The surface this binder covers is a long strip of helical side chains, largely hydrophobic, with a few charged and polar residues along the way. It belongs to a WXG100 family type VII secretion target from Coprococcus.

Here is the target sequence, which may be one domain of the protein: MDTKEKMSMDEYNEIMSVVNQIEFAADEMKNDTVAELDKMVEKLTKVWQGEASDEYILRMKALRDWILNTVKSVYEAVENMSIEINNQYVD

And here is our starting design, a minibinder of 86 residues: MSEELKKLLEEFKEKEDKLEKAIEEGKSPEEVEKAFIDLGKVVAKIIKVSQELSPEAFLIFLKGLKIIWKALIEELEEEAKEAAKK

Backbone model:
Amino acid sequence: MDTKEKMSMDEYNEIMSVVNQIEFAADEMKNDTVAELDKMVEKLTKVWQGEASDEYILRMKALRDWILNTVKSVYEAVENMSIEINNQYVD
Amino acid sequence: MSEELKKLLEEFKEKEDKLEKAIEEGKSPEEVEKAFIDLGKVVAKIIKVSQELSPEAFLIFLKGLKIIWKALIEELEEEAKEAAKK
């Protein structure tokens, strides 16, 4: 170990705990929120068909795409934050 | 940077309101898709700016966004149920 441990272990653990919570939130968005939308689309397509239902399905798919693009952006942010925090701890 | 974030948050509110109205009025699928895309672009910018500020601020924003998505999902379900009744 060298001079790069000047950030306290407690301080590092607290910050990384928040970063892990951010990643967990992204996991929930991807696994739970998208799954809720997919179940709703599946139920809707079984009981209601036609141009009107197609319009609502398109809206649901647009929301799904927004959530997945956000999840991708959040995972990228988590990676960047982790690198920056580790650099400060190692510095 | 706080001014940039303030502008982005104002833009987020504007795009969110436009999206909510588009869903509530139940009109063009293309308008709703564009509103989602526009809002998603603003969210991506907020994420980038927020990670430079603090992880705690970013987490708070994401928790708020999840609540907004849950409300939008419920609104879409209610609109679909009403439309299915004719």

All the structures and effects we will discuss come from computation, with nothing measured at the bench. The binder lays its second and third helices along the target. Every mutation is in the binder, and each mutant is built on the best design so far and compared with it.

We begin in the third helix, with alanine in place of Leu65, which is predicted to destabilize the complex severely. The leucine rests against the target's Trp66, and with alanine the binder has no reliable placement. A lone methyl group is probably too short to reach that broad ring.

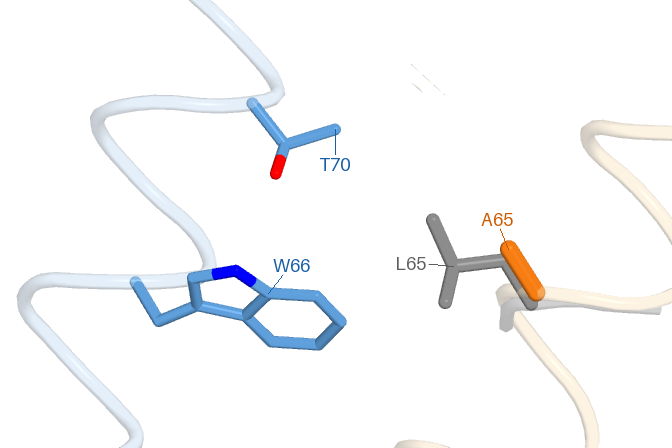
Alanine (orange) in place of Leu65 (gray), with the target's Trp66 and Thr70 in blue. Throughout, dashed lines are the polar contacts of just the one model drawn; the text counts only contacts that most of the models share.

In the second helix we try glutamine in place of Val43, and predicted affinity is lower. Val43 also meets the target's Trp66. The mutant's position is too uncertain to read contacts from, but a polar amide plausibly makes a poor partner for this hydrophobic patch.

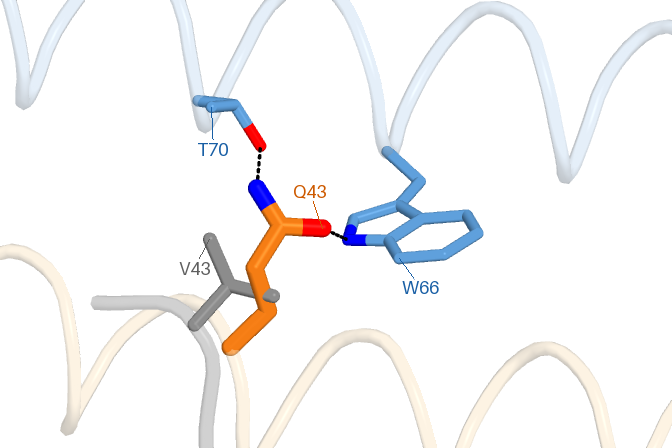
Glutamine in place of Val43, near the target's Trp66 and Thr70.

Now take two mutations together, alanine in place of Lys18 and asparagine in place of Lys66. The pair is predicted to be advantageous. Position 18, in the first helix, has no lasting contact with the target either way. In the third helix, Lys66 forms a salt bridge with the target's Glu28, whereas the shorter asparagine lies against the target's Met29 and hydrogen bonds to its Thr33. That exchange looks the likelier source of the gain, though neither mutation is tested alone. We carry both forward.

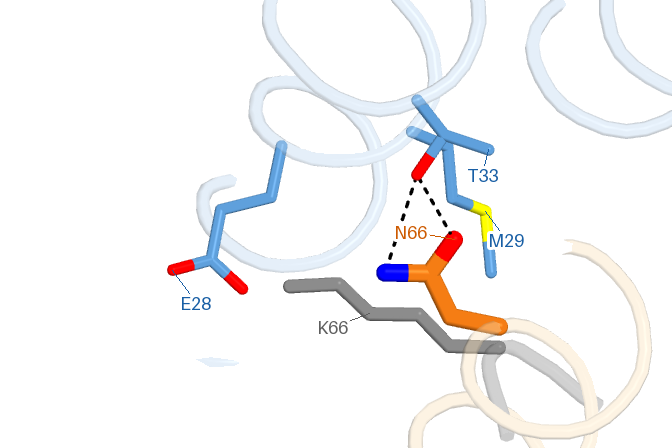
Asparagine in place of Lys66, with the target's Glu28, Met29 and Thr33.

With glycine in place of Phe58 and tyrosine in place of Leu62, both in the third helix, predicted affinity is far lower. Phe58 touches the target's Ile22, Ala77 and Met81, and Leu62 touches the target's Met29 and Val74. The mutant yields no convincing complex. Glycine removes a ring and can loosen a helix, while tyrosine brings bulk and a hydroxyl into a greasy site, so either could be responsible.

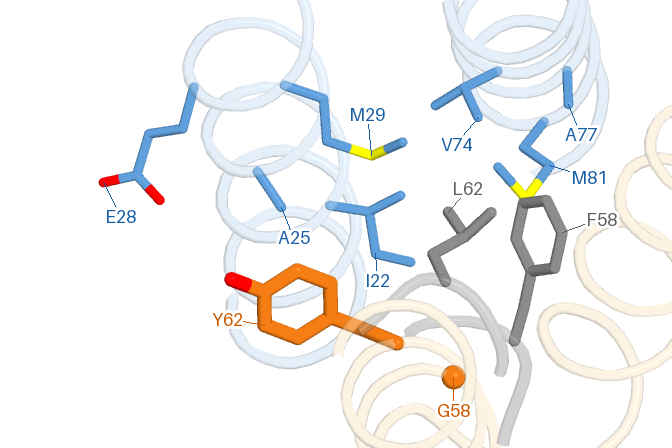
Glycine in place of Phe58 and tyrosine in place of Leu62, among the target's Ile22, Met29, Val74 and Met81.

What about isoleucine in place of Asn66? It is predicted to be very damaging. The asparagine contacts the target's Met29 and Thr33, and with isoleucine the docking becomes uncertain. This position may prefer a polar side chain, as lysine and asparagine both are, or it may lack room for a branch so near the backbone.

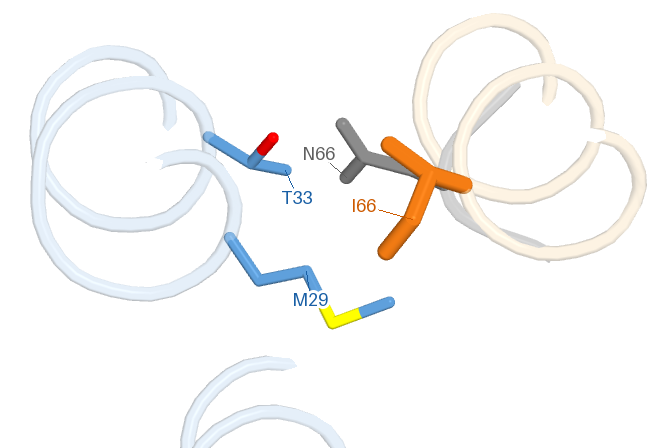
Isoleucine in place of Asn66, laid onto the earlier design's pose beside the target's Met29 and Thr33.

Tryptophan in place of Leu59, early in the third helix, is predicted to destabilize the complex greatly. The leucine nestles against the target's Val18, Gln21 and Ile22. No dependable arrangement emerges for the mutant, perhaps because the double ring cannot match a surface that suits leucine.

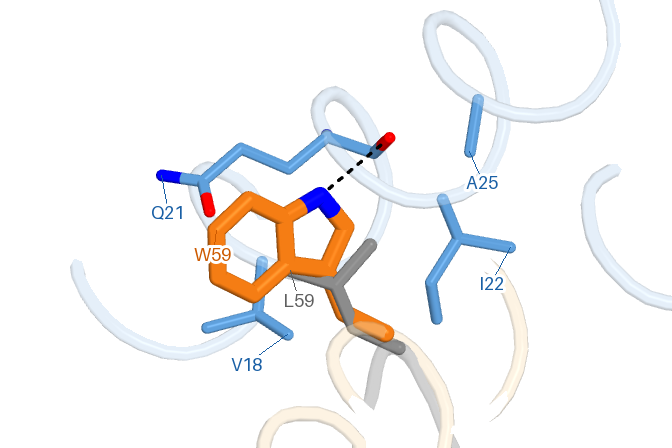
Tryptophan in place of Leu59, with the target's Val18, Gln21, Ile22 and Ala25.

Isoleucine in place of Trp69, midway along the same helix, is predicted to stabilize the complex greatly. The tryptophan spreads across the target's Met29, Leu63, Trp66, Ile67 and Thr70, and of these isoleucine keeps only Trp66 and Ile67. Elsewhere, though, the target's Arg59 gains a backbone hydrogen bond with the binder's Pro29 and a salt bridge with the binder's Glu33, and the binder's Leu62 reaches the target's Ala25. The binder also gives up the hydrogen bond from Asn66 and the contact between Leu76 and that arginine.

One reading is that the large ring holds the helices slightly apart, and a smaller side chain lets them settle. Notice that a residue can touch many neighbors without being the best fit. This mutant becomes the best design so far.

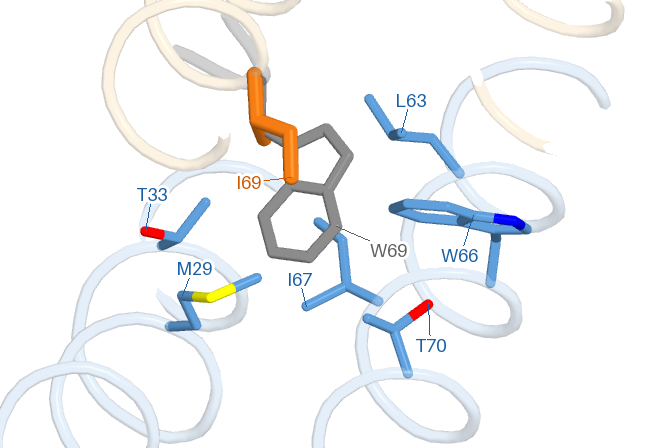
Isoleucine in place of Trp69, surrounded by the target's Met29, Leu63, Trp66, Ile67 and Thr70.

Next come isoleucine in place of Leu59 and proline in place of Ala83, and predicted affinity drops steeply. These sit at opposite ends of the third helix, Leu59 on the target's Val18, Gln21 and Ile22, and Ala83 on the target's Trp48. The mutant cannot be placed with any assurance. Isoleucine branches differently from leucine, and proline disrupts helical hydrogen bonding, but we cannot separate the two effects.

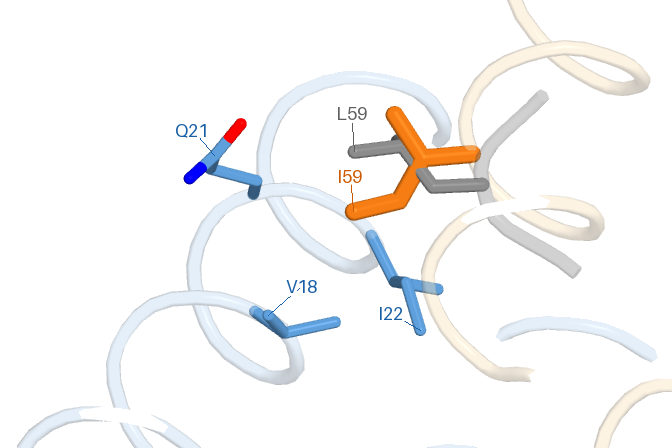
Isoleucine in place of Leu59, facing the target's Val18, Gln21 and Ile22.

In the loop before the second helix, valine in place of Gly26 is predicted to be highly damaging. The glycine has no persistent target contact, and valine only grazes the target's Arg59. The binder's Pro29 and Glu33 lose their polar links to that arginine, although its Leu62 and Ile73 pick up some packing. Glycine may permit a turn that valine strains.

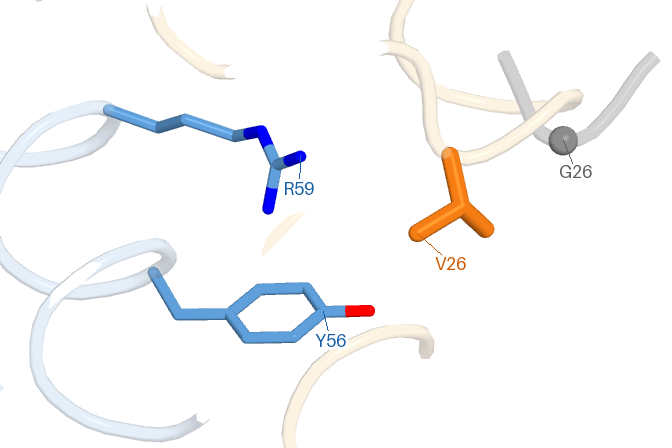
Valine in place of Gly26, with the old binder laid onto the new pose near the target's Tyr56 and Arg59.

At the start of the third helix, methionine in place of Pro55 together with isoleucine in place of Glu56 gives much lower predicted affinity. The proline sits on the target's Val18, which the glutamate just brushes, and the mutant has no well-defined docking. Proline and glutamate both suit the first turn of a helix, so the cost may lie partly in the binder's own shape.

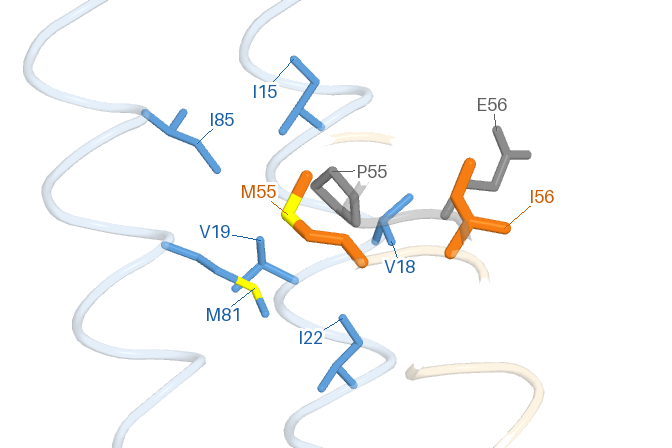
Methionine in place of Pro55 and isoleucine in place of Glu56, near the target's Ile15, Val18, Ile22 and Met81.

Alanine in place of Pro55, on its own, is predicted to destabilize the complex sharply. Where proline meets the target's Val18, we now have no trustworthy arrangement to inspect. Since the binder's Glu56 is untouched, the proline itself appears to matter, through its packing, its rigidity or both.

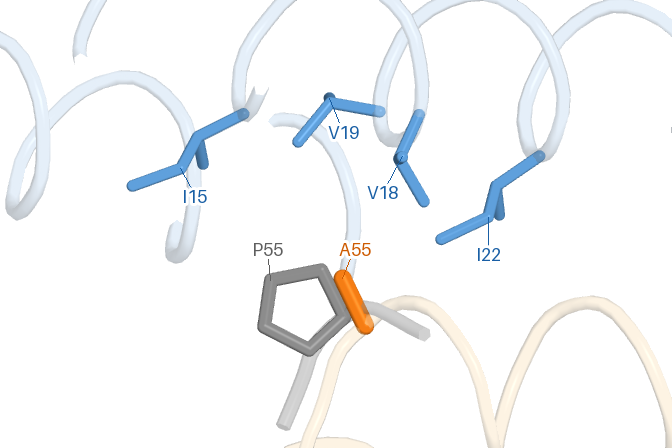
Alanine in place of Pro55, with the target's Ile15, Val18, Val19 and Ile22.

Farther down the third helix, tyrosine in place of Leu76 is predicted to be tolerated, with essentially no change. Leucine contacts the target's Met60, and tyrosine adds the target's Leu63. The binder's Asn66 regains its hydrogen bond, while its Leu62 leaves the target's Ala25. There seems to be room for a ring here but no clear reward, so we keep leucine.

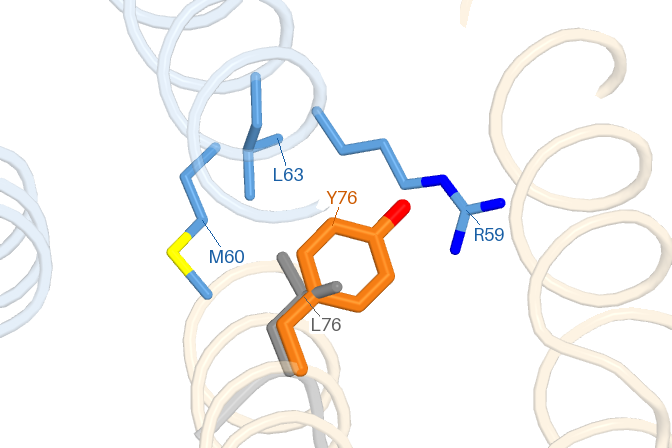
Tyrosine in place of Leu76, beside the target's Arg59, Met60 and Leu63.

With valine in place of Leu59, predicted affinity is far lower. Leucine spans the target's Val18, Gln21 and Ile22, and the shorter side chain leaves the binder's position unresolved. Larger and smaller residues have now both fared badly here, as has isoleucine in a double mutant, which suggests a need for leucine's particular length and shape.

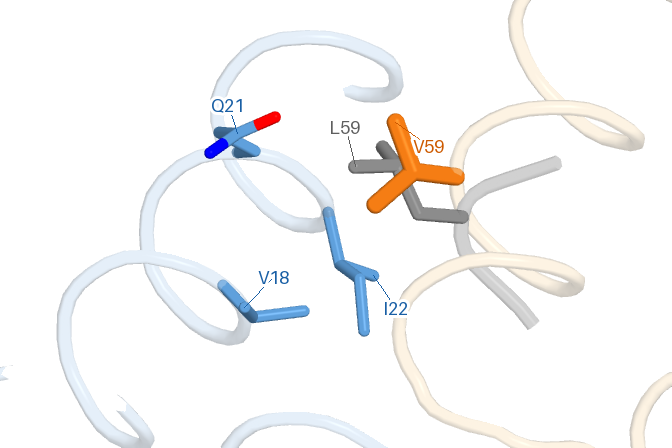
Valine in place of Leu59, opposite the target's Val18, Gln21 and Ile22.

Back in the second helix, lysine in place of Glu33 is predicted to be strongly damaging. Glutamate pairs with the target's Arg59, whereas lysine finds no stable partner. The arginine's backbone hydrogen bond moves from the binder's Pro29 to its Lys27, and the binder's Leu72 comes off the target's Leu63. A positive charge near arginine is a plausible cause.

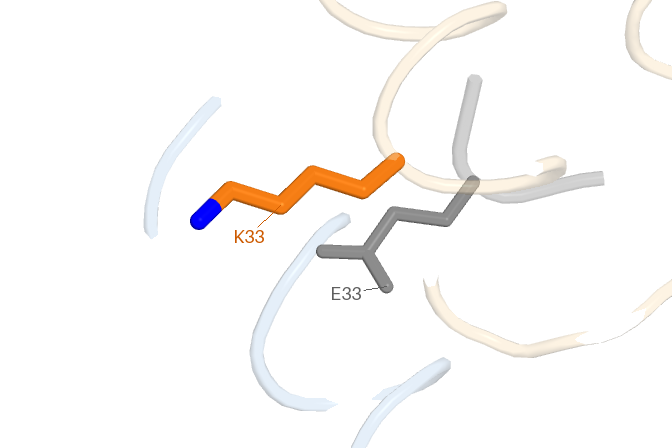
Lysine in place of Glu33, with the old binder laid onto the new pose and no target residue close enough to draw.

Isoleucine in place of Phe36, combined with valine in place of Leu65, is predicted to destabilize the complex markedly. From the second helix, Phe36 covers the target's Leu63 and Trp66, and isoleucine retains only the tryptophan. From the third, valine hardly reaches the same ring that Leu65 presses against. The binder's Pro29 and Glu33 also lose their polar links to the target's Arg59. Thinner packing around the tryptophan may explain the result, though we cannot divide the blame.

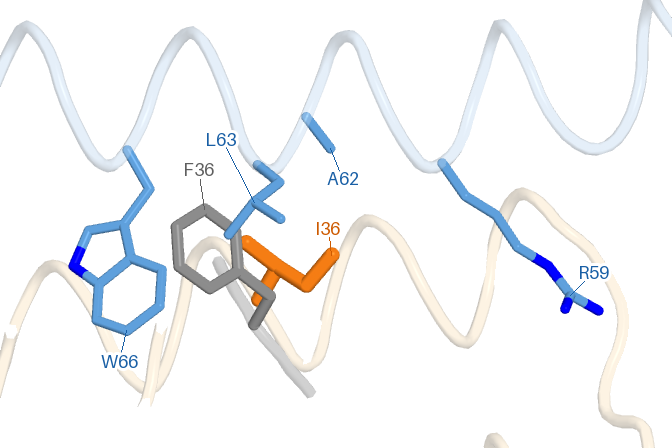
Isoleucine in place of Phe36, with the old binder laid onto the new pose by the target's Arg59, Ala62, Leu63 and Trp66.

Now consider asparagine in place of Glu56 and valine in place of Glu79, toward either end of the third helix. Predicted affinity is much lower. Asparagine sits more firmly on the target's Val18 than glutamate does, and position 79 stays on the target's Tyr56, so the local contacts do not explain the loss. Farther away, the bonds to the target's Arg59 rearrange, its salt bridge disappears, and the binder's Ile47 leaves the target's Ser73.

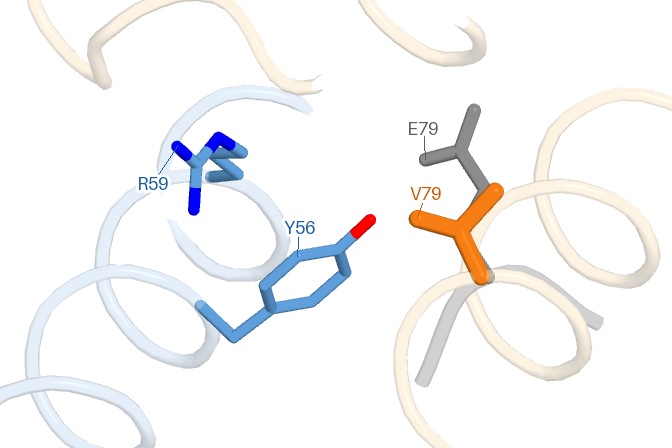
Valine in place of Glu79, with the target's Tyr56 and Arg59.

With alanine in place of Gln51 and alanine in place of Ile69, predicted affinity is higher. Gln51, late in the second helix, has no consistent contact, while alanine there meets the target's Met81. At position 69, alanine keeps the target's Ile67 and lets go of its Trp66, as does the binder's Val43. The binder's Pro29 settles against the target's Glu55 and Leu58, and the binder's Lys27 takes over the backbone hydrogen bond to the target's Arg59. The salt bridge from the binder's Glu33 is lost here too, so its loss alone is unlikely to explain the earlier setbacks. Smaller side chains may allow a closer fit, but neither mutation can take sole credit. We keep both.

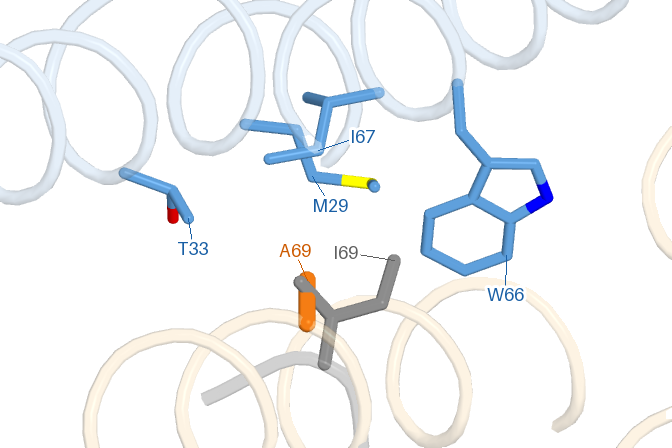
Alanine in place of Ile69, among the target's Met29, Thr33, Trp66 and Ile67.

That mutant is the best design overall, with a confidently modelled interface and far higher predicted affinity than the start. It carries alanine in place of Lys18, Gln51 and Trp69, and asparagine in place of Lys66.

Here is its sequence: MSEELKKLLEEFKEKEDALEKAIEEGKSPEEVEKAFIDLGKVVAKIIKVSAELSPEAFLIFLKGLNIIAKALIEELEEEAKEAAKK

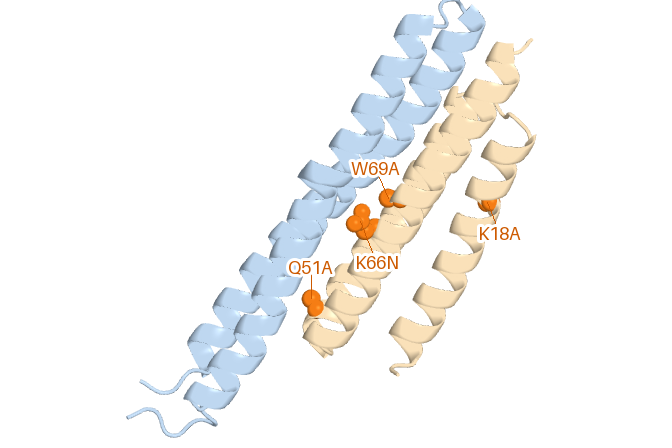
The whole final complex, with the target in pale blue, the binder in pale orange and the side chains that differ from the start as orange spheres.

So what does this target want from a binder? The predictions favor substantial hydrophobic side chains around the target's Trp66, supplied by the binder's Phe36, Leu39 and Leu65, with valine preferred to glutamine at nearby position 43. For the patch around the target's Val18, Ile22 and Met81, they favor proline at binder position 55 and leucine at 59, with Phe58 and Leu62 alongside, although those two are only tested together. Toward the other end, the binder's Ile73, Leu76 and Ala80 continue the nonpolar strip, and tyrosine is tolerated at 76.

In the middle, the predictions favor a side chain smaller than tryptophan at binder position 69 and, on the evidence of double mutants, asparagine at 66 and alanine farther off at 51. Near the target's Arg59, they favor glycine at binder position 26, loop backbone available for hydrogen bonding, and glutamate over lysine at 33. They argue against shortening the binder's Leu65, reshaping its Leu59, replacing its Pro55 or putting isoleucine at 66, and against assuming that a bigger hydrophobic side chain will make a better complex.